# Substitutions in an antibody against a Roadblock/LAMTOR2 domain

The target is a bacterial Roadblock/LAMTOR2 domain-containing protein, and the binder is an antibody Fv.

Target sequence: MKELFDDILSLEDVHGIVVSSHEGEILFSEPSLETDTALPLFIRTLGTVREADMLFEKSRIYVRRTDTGYLVVLLGLFASGAMLRLHVDMVLPSLKDRGKGKGLRSLFRRNK

Starting design: VH: QVQLKESGPGLVAPSQSLSITCTVSGFSLTSFGVNWVRQPPGKGLEWLGMIRSSGTAHYNSALKSRLSISKDNSKSQVFLKMNSLHTDDTARYYCARVYRRSLDYWGQGTTLTVSS VL: DIQMTQSPASLSASVGETVTITCRASGNVYQLVAWYQQKQGKSPQLLVYYYSTLADGVPSRFSGSGSGTQYSLKINSLQPEDFGSYYCQHAYEPPFTFGGGTKLEIK

Predicted starting complex, target first:
């Protein structure tokens, strides 16, 4: 299942990736997050934002709303937005609600 | 299979310039960045700089005025140039490939001695 | 620029012991930390990236941990092939500085 994001994580200037519920529950991250991360709070402020490429003083965050939450990509300042969006579009179909009996959480269970 | 190999002059006099070539195989310089790292005898690793797949370079702040990194994608070569050499620049020089914010493959390194 | 302060500078241990090497970053590196092993006369080799993910082929007796500015490499049940030098590096924003290194020797 980590293979799902391998192409995104292999792009230059991608610092990490986070998958959450709309309410900010973290379902997956690579690298693994600290327990006191501010990401759940940040995600709750997104509301109905469908897509955003946000520039901060020393970082950049790309966000895409999905059927079940958000895909959040942590970036350095020199990341290519066009290449990132292309690779995100390729992954989105695998993040849709799987329907009966299975949720997004089953994609991110790891034997480790 | 991924390989990197450094080639340089070996011995250079003080105040002259260094030019080292990193030749890569098994991957494309249009897809992966490369870093330069040196190690003086008996000492630790020092990051010198990098070149991104895009061709943008970044340098060690203390050495920036003396360093230049460039590449030729079609020849699979990355170039390190350093001006105004001092005896303190004596070291083993490595190039290494970037993967997932780390250096996963390293060349064997080439030794530079700066001596009169 | 972020500096990496690595300790101890040298360490003596016996086969079968457990050791821990630490790095402190002068600012937050957001878990973008790598660890390398260098055996004498050889090039460095990647052990850990993303602070805790083992590179391919690295034995499970190695583990990385940390958060914020504090990171550690732990080696359980030392083997003869584990002796050598170890370096941390951050990979947040350039320059990607290394720690000063730890020389791990046979006791």
């Amino acid at each position: 299942m980590k293979e799902l994001f391998d192409d995104i994580l292999s792009l230059e200037d991608v610092h990490g990736i986070v998958v959450s519920s709309h309410e900010g529950e973290i379902l997956f991250s690579e690298p693994s997050l600290e327990t006191d991360t501010a990401l759940p709070l940040f995600i709750r402020t997104l509301g109905t934002v469908r897509e955003a490429d946000m520039l901060f003083e020393k970082s950049r965050i790309y966000v895409r709303r999905t059927d079940t939450g958000y895909l959040v990509v942590l970036l350095g300042l020199f990341a290519s937005g066009a290449m990132l969006r292309l690779h995100v579009d390729m992954v989105l179909p695998s993040l849709k609600d799987r329907g009966k009996g299975k949720g997004l959480r089953s994609l991110f269970r790891r034997n480790k | 299979q991924v390989q990197l190999k450094e080639s340089g002059p070996g011995l250079v006099a003080p105040s002259q310039s260094l030019s080292i070539t990193c030749t890569v195989s098994g991957f494309s310089l249009t897809s992966f960045g490369v870093n330069w790292v040196r190690q003086p005898p008996g000492k630790g690793l020092e990051w010198l700089g990098m070149i991104r797949s895009s061709g943008t370079a970044h340098y060690n702040s203390a050495l920036k005025s003396r360093l230049s990194i460039s590449k030729d994608n079609s020849k699979s070569q990355v170039f390190l140039k350093m001006n105004s050499l001092h005896t303190d620049d004596t070291a083993r020089y490595y190039c290494a490939r970037v993967y997932r914010r780390s250096l996963d493959y390293w060349g064997q390194g080439t030794t530079l001695t700066v001596s009169s | 620029d972020i500096q990496m302060t690595q300790s101890p500078a040298s360490l003596s241990a016996s086969v079968g012991e457990t050791v821990t090497i630490t790095c402190r970053a002068s600012g937050n590196v957001y878990q973008l930390v790598a660890w390398y092993q260098q055996k004498q006369g050889k090039s460095p080799q990647l052990l850990v990236y993303y602070y805790s993910t083992l590179a391919d082929g690295v034995p499970s007796r190695f583990s990385g941990s940390g958060s914020g500015t504090q990171y550690s490499l732990k080696i359980n049940s030392l083997q003869p092939e584990d002796f050598g030098s170890y370096y941390c590096q951050h990979a947040y924003e350039p320059p990607f500085t290394f720690g000063g290194g730890t020389k791990l020797e046979i006791k």

The site combines a helix (D6, L9, S10), an acidic loop (E12, D13), strand residues H15 and E30, and further loops including P31 to E34, K58 and F78. Target residues carry no prefix. H: and L: mark the antibody's heavy and light chains, each numbered sequentially.

Structures and changes in binding are all computed, not measured. Each step modifies the best design so far, the incumbent.

## L:T53V/L:Y92W

L:T53 grazes E30, while L:Y92 rests on H15 and makes backbone-mediated hydrogen bonds to H15 and K58. Which is predicted to bind more strongly, L:T53V/L:Y92W or the incumbent?

The incumbent is predicted to win by far. The variant has no reliable pose. Tryptophan may crowd H15, or valine may suit acidic E30 poorly.

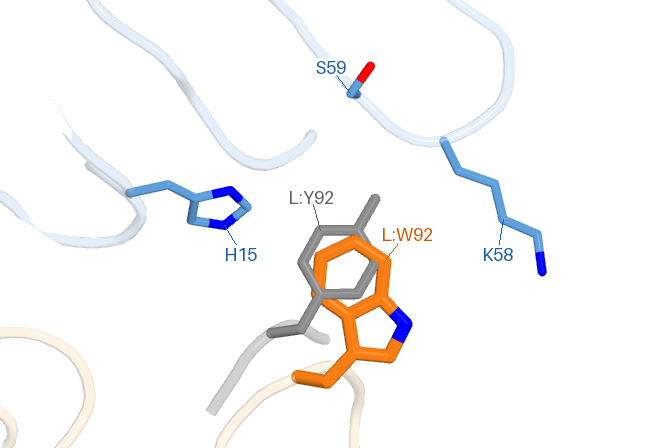
L:Y92W near H15, K58 and S59, with the old side chain gray, the new one orange and target residues blue. Each close-up shows one of several predicted models, with close polar atoms joined by dashes; the description keeps to bonds found in a majority of the models.

## H:Y99F/L:Y50D

H:Y99 hydrogen-bonds to D6, and L:Y50 lies against E30 and P31. What would you expect from H:Y99F/L:Y50D?

Predicted binding stays about the same, so the incumbent remains. H:F99 packs against S10, while L:D50 keeps P31 but brings a like charge near E30. L:Y51 loses its packing on S32. New hydrogen bonds from H:R101 to the L9 and V14 backbones may offset these costs.

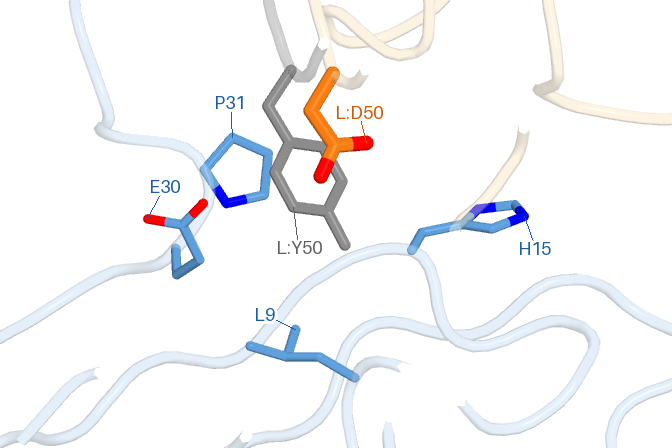
L:Y50D with L9, H15, E30 and P31.

## H:G33R/H:R100S

H:G33 bonds to E12 through its backbone. H:R100 lies against D6 and L9, forming a salt bridge with D6. What outcome would you anticipate for H:G33R/H:R100S?

A steep decline is predicted, with no dependable placement. Serine cannot form the salt bridge, and arginine may be too large for glycine's spot.

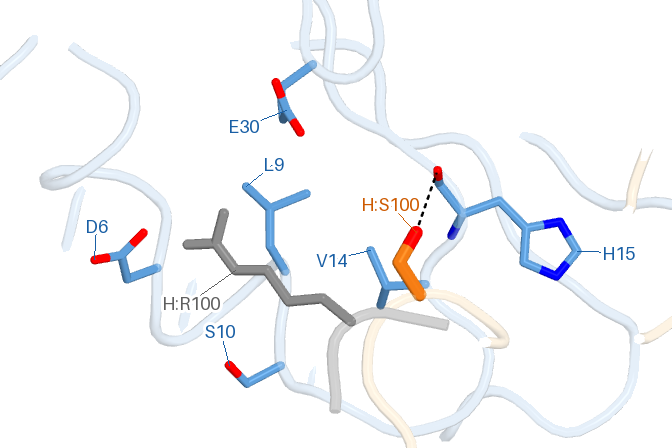
H:R100S with D6, L9, S10, V14, H15 and E30.

## H:F32Q/H:R100F

H:F32 only brushes E12, whereas H:R100 pairs with D6 and touches L9. Does H:F32Q/H:R100F reduce the binder's predicted hold?

Yes, the modelled hold drops sharply and the pose is uncertain. Phenylalanine offers D6 no positive charge, though losing the ring at H:F32 could also matter.

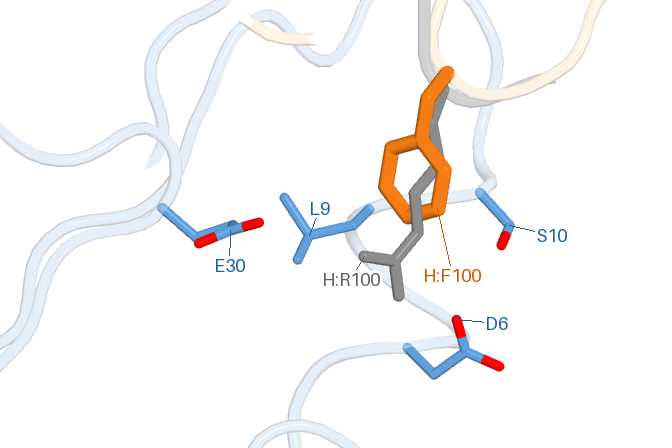
H:R100F overlaid on the incumbent's pose, with D6, L9, S10 and E30.

## L:Y50K/L:Y92G

These tyrosines cover E30 and P31 (L:Y50) and H15 (L:Y92). Could L:Y50K/L:Y92G tighten the modelled hold?

No, a much looser hold is predicted, without a trustworthy pose. Lysine might seem a partner for E30, but removing both rings probably costs too much packing.

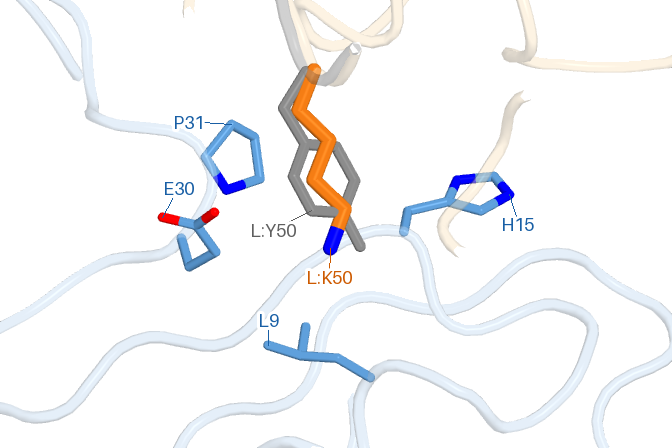
L:Y50K overlaid on the incumbent's pose, with L9, H15, E30 and P31.

## H:S53N/H:R101L

H:S53 hydrogen-bonds to E12 through both backbone and side chain, and H:R101 leans on H15. How does H:S53N/H:R101L rank against the incumbent?

The incumbent appears far stronger in the prediction, and the variant finds no convincing pose. Asparagine may miss serine's bonding geometry, while leucine removes a positive charge facing an acidic site.

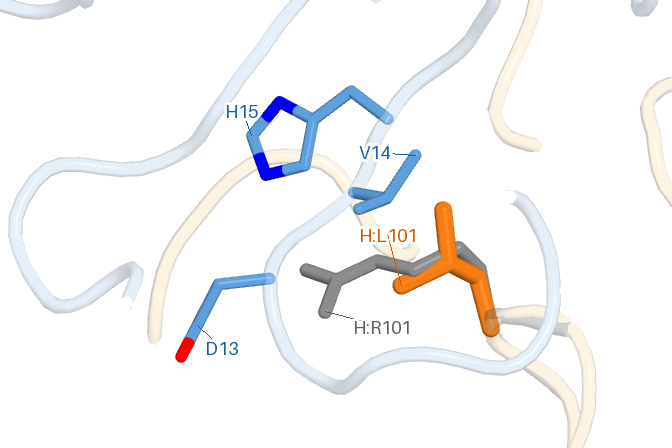
H:R101L overlaid on the incumbent's pose, with D13, V14 and H15.

## H:S53M/L:T53V

Both original residues offer hydroxyls to glutamates: H:S53 bonds to E12, and L:T53 just reaches E30. What should H:S53M/L:T53V do to predicted binding?

It is expected to weaken it greatly. The placement is unresolved, but greasy side chains are plausibly poor neighbours for these carboxylates.

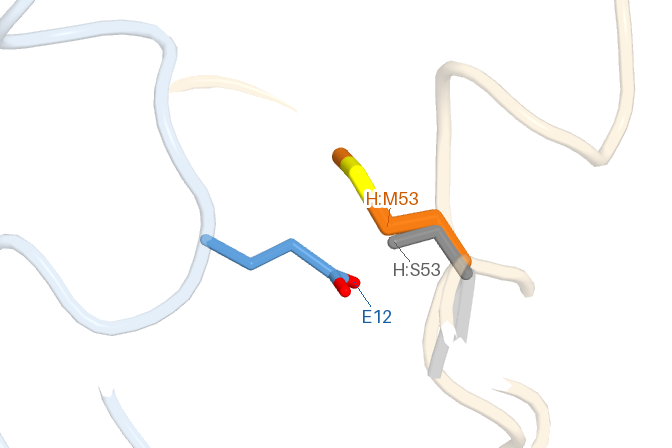
H:S53M overlaid on the incumbent's pose, with E12.

## H:S53I/H:R101A

H:S53 holds E12, and H:R101 contacts H15. If you tried H:S53I/H:R101A, what would you anticipate?

The prediction is a large decline, again without a credible pose. Isoleucine lacks the hydroxyl and alanine gives up reach and charge, so either could be responsible.

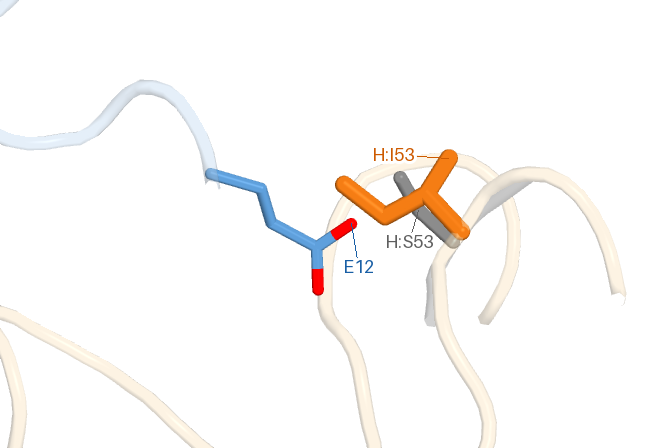
H:S53I overlaid on the incumbent's pose, with E12.

## H:R52Y/L:L32V

H:R52 lies along E12 and forms a salt bridge with D13, while L:L32 sits against H15. Does H:R52Y/L:L32V loosen the computed hold?

Yes, severely, in a prediction that yields no settled pose. Tyrosine cannot balance the acidic loop's charge, and valine may fall short of H15.

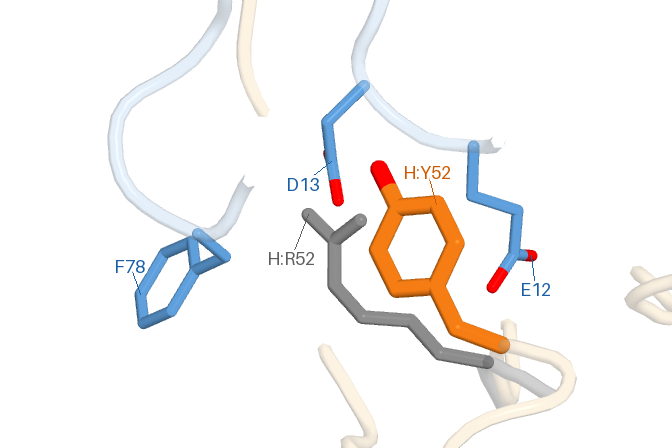
H:R52Y overlaid on the incumbent's pose, with E12, D13 and F78.

## L:Y49P/L:Y92W

Framework residue L:Y49 has no consistent target contact, while L:Y92 engages H15 and K58. Could L:Y49P/L:Y92W give a firmer predicted hold?

No, the computed hold is looser and the pose unreliable. Proline may distort the strand leading into CDR-L2. Tryptophan has now appeared in two losing pairs, though never alone.

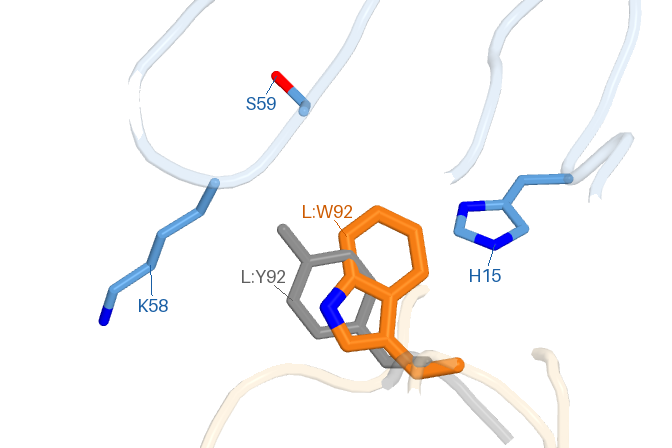
L:Y92W with H15, K58 and S59.

## H:G33S/H:Y99N

H:G33 bonds to E12 through its backbone, and H:Y99 bonds to D6. Which is expected to bind more strongly, H:G33S/H:Y99N or the incumbent?

The variant is predicted to be far stronger and becomes the incumbent. H:N99 hydrogen-bonds to S10, H:S33 merely skims E12, and L:G68 loses its backbone bond to E34. The shorter asparagine may let CDR-H3 settle better against the helix, but these contacts do not fully explain the gain or assign it to either substitution.

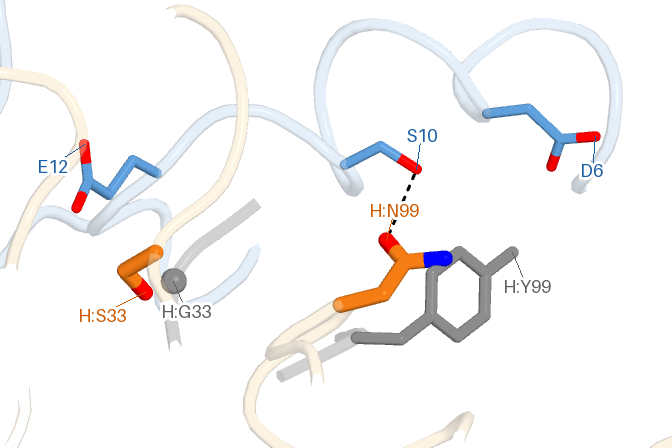
H:Y99N and H:G33S with D6, S10 and E12.

## H:R101K/L:E93V

In the new incumbent, H:R101 forms a salt bridge with D13 and both packs against and hydrogen-bonds to H15. L:E93 scarcely meets K58. What would you expect of H:R101K/L:E93V?

Binding is predicted to strengthen, and both substitutions carry forward. H:K101 keeps the salt bridge and packing without the hydrogen bond, while L:V93 remains marginal. H:R52 gains a salt bridge with E12, though H:R100 loses its packing on D6. Keeping one positive charge while shedding a negative one may suit this acidic surface.

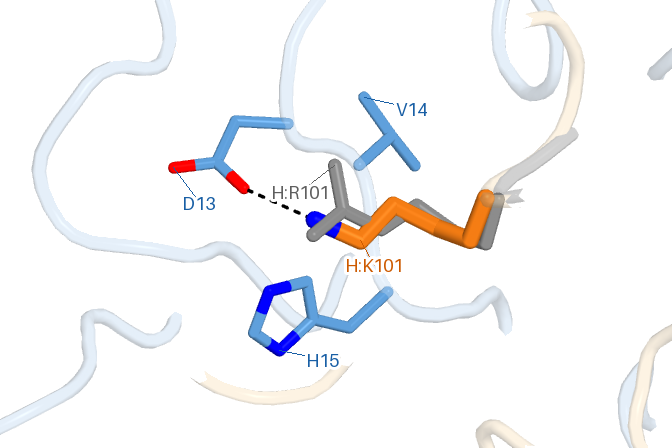
H:R101K with D13, V14 and H15.

## H:F32V/L:Y92L

H:F32 lightly touches S10 and E12, and L:Y92 rests on H15. What would you anticipate from H:F32V/L:Y92L?

A large decline is predicted. H:V32 has no lasting target contact and L:L92 only grazes H15, although H:R100 regains its packing on D6. Tyrosine's particular shape seems to fit H15, but H:F32 may also support its own loop.

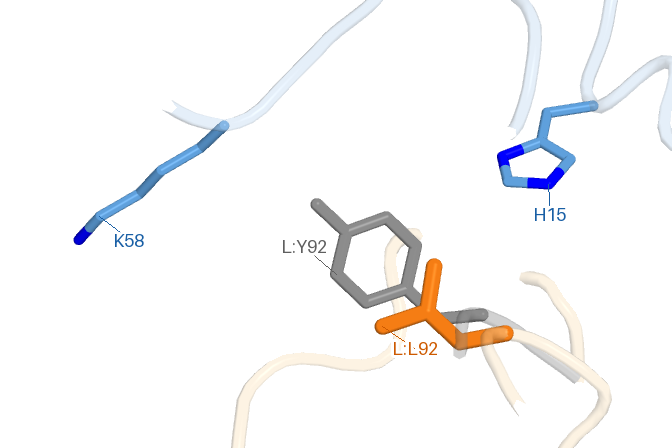
L:Y92L with H15 and K58.

## H:S53F/H:R100K

H:S53 hydrogen-bonds to E12, while H:R100 pairs with D6 and lies against L9. Does H:S53F/H:R100K reduce the predicted hold?

Yes, the modelled hold weakens. H:K100 preserves the salt bridge and packs against D6 and L9. H:F53 keeps the backbone bond but trades the hydroxyl's bond for packing on E12, which H:S33 now hydrogen-bonds. The missing serine is a plausible cause, though lysine could contribute.

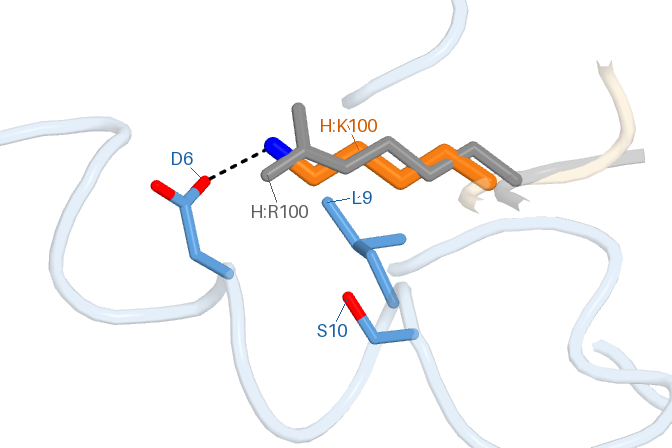
H:R100K with D6, L9 and S10.

## L:L32F/L:Y50V

L:L32 contacts H15, and L:Y50 spans E30 and P31. Could L:L32F/L:Y50V tighten the modelled hold?

No, it is predicted to be much looser. L:F32 still meets H15, but L:V50 retains only P31. H:K101 exchanges its D13 salt bridge for a hydrogen bond to H15, and L:Q31 lets go of P31 and S32. The larger ring may displace its neighbours, or valine may leave a gap.

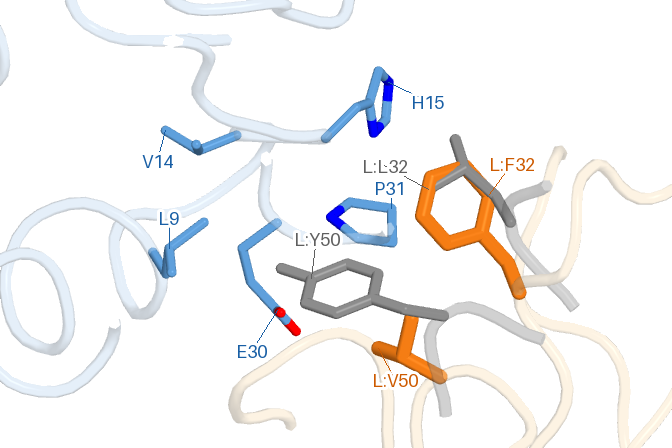
L:Y50V and L:L32F with L9, V14, H15, E30 and P31.

## What this target wants

The best design carries H:G33S/H:Y99N/H:R101K/L:E93V. It has a confidently modelled interface and is predicted to bind far better than the start.

Final design: VH: QVQLKESGPGLVAPSQSLSITCTVSGFSLTSFSVNWVRQPPGKGLEWLGMIRSSGTAHYNSALKSRLSISKDNSKSQVFLKMNSLHTDDTARYYCARVNRKSLDYWGQGTTLTVSS VL: DIQMTQSPASLSASVGETVTITCRASGNVYQLVAWYQQKQGKSPQLLVYYYSTLADGVPSRFSGSGSGTQYSLKINSLQPEDFGSYYCQHAYVPPFTFGGGTKLEIK

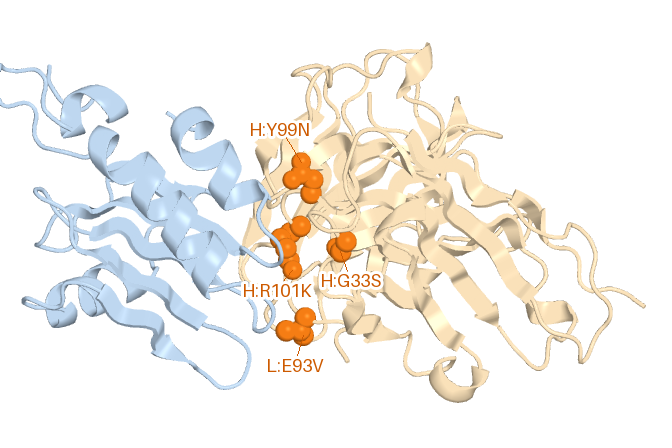
The final complex, with the target pale blue, the binder pale orange and side chains that differ from the start as orange spheres.

The predictions favor positive charges facing the acidic patch: H:R52 at E12, H:R100 at D6 and H:K101 at D13. Between them, they favor compact polar groups, with H:S53 bonding to E12, H:N99 bonding to S10 and a small residue at H:33.

Packing completes the modelled interface. L:L32 and L:Y92 meet H15, L:Y50 and L:Y51 cover the stretch from E30 to S32, and H:H58 lies against F78. Polar L:Q31 and L:T53 bond to the S32 backbone and E30.

Substitutions came in pairs, so individual preferences remain inferences. Still, the predictions argue against neutralizing those basic residues, enlarging H:S53, or replacing L:Y92, L:L32 or H:F32. H:99 and L:50 appear more adaptable, but only with certain replacements.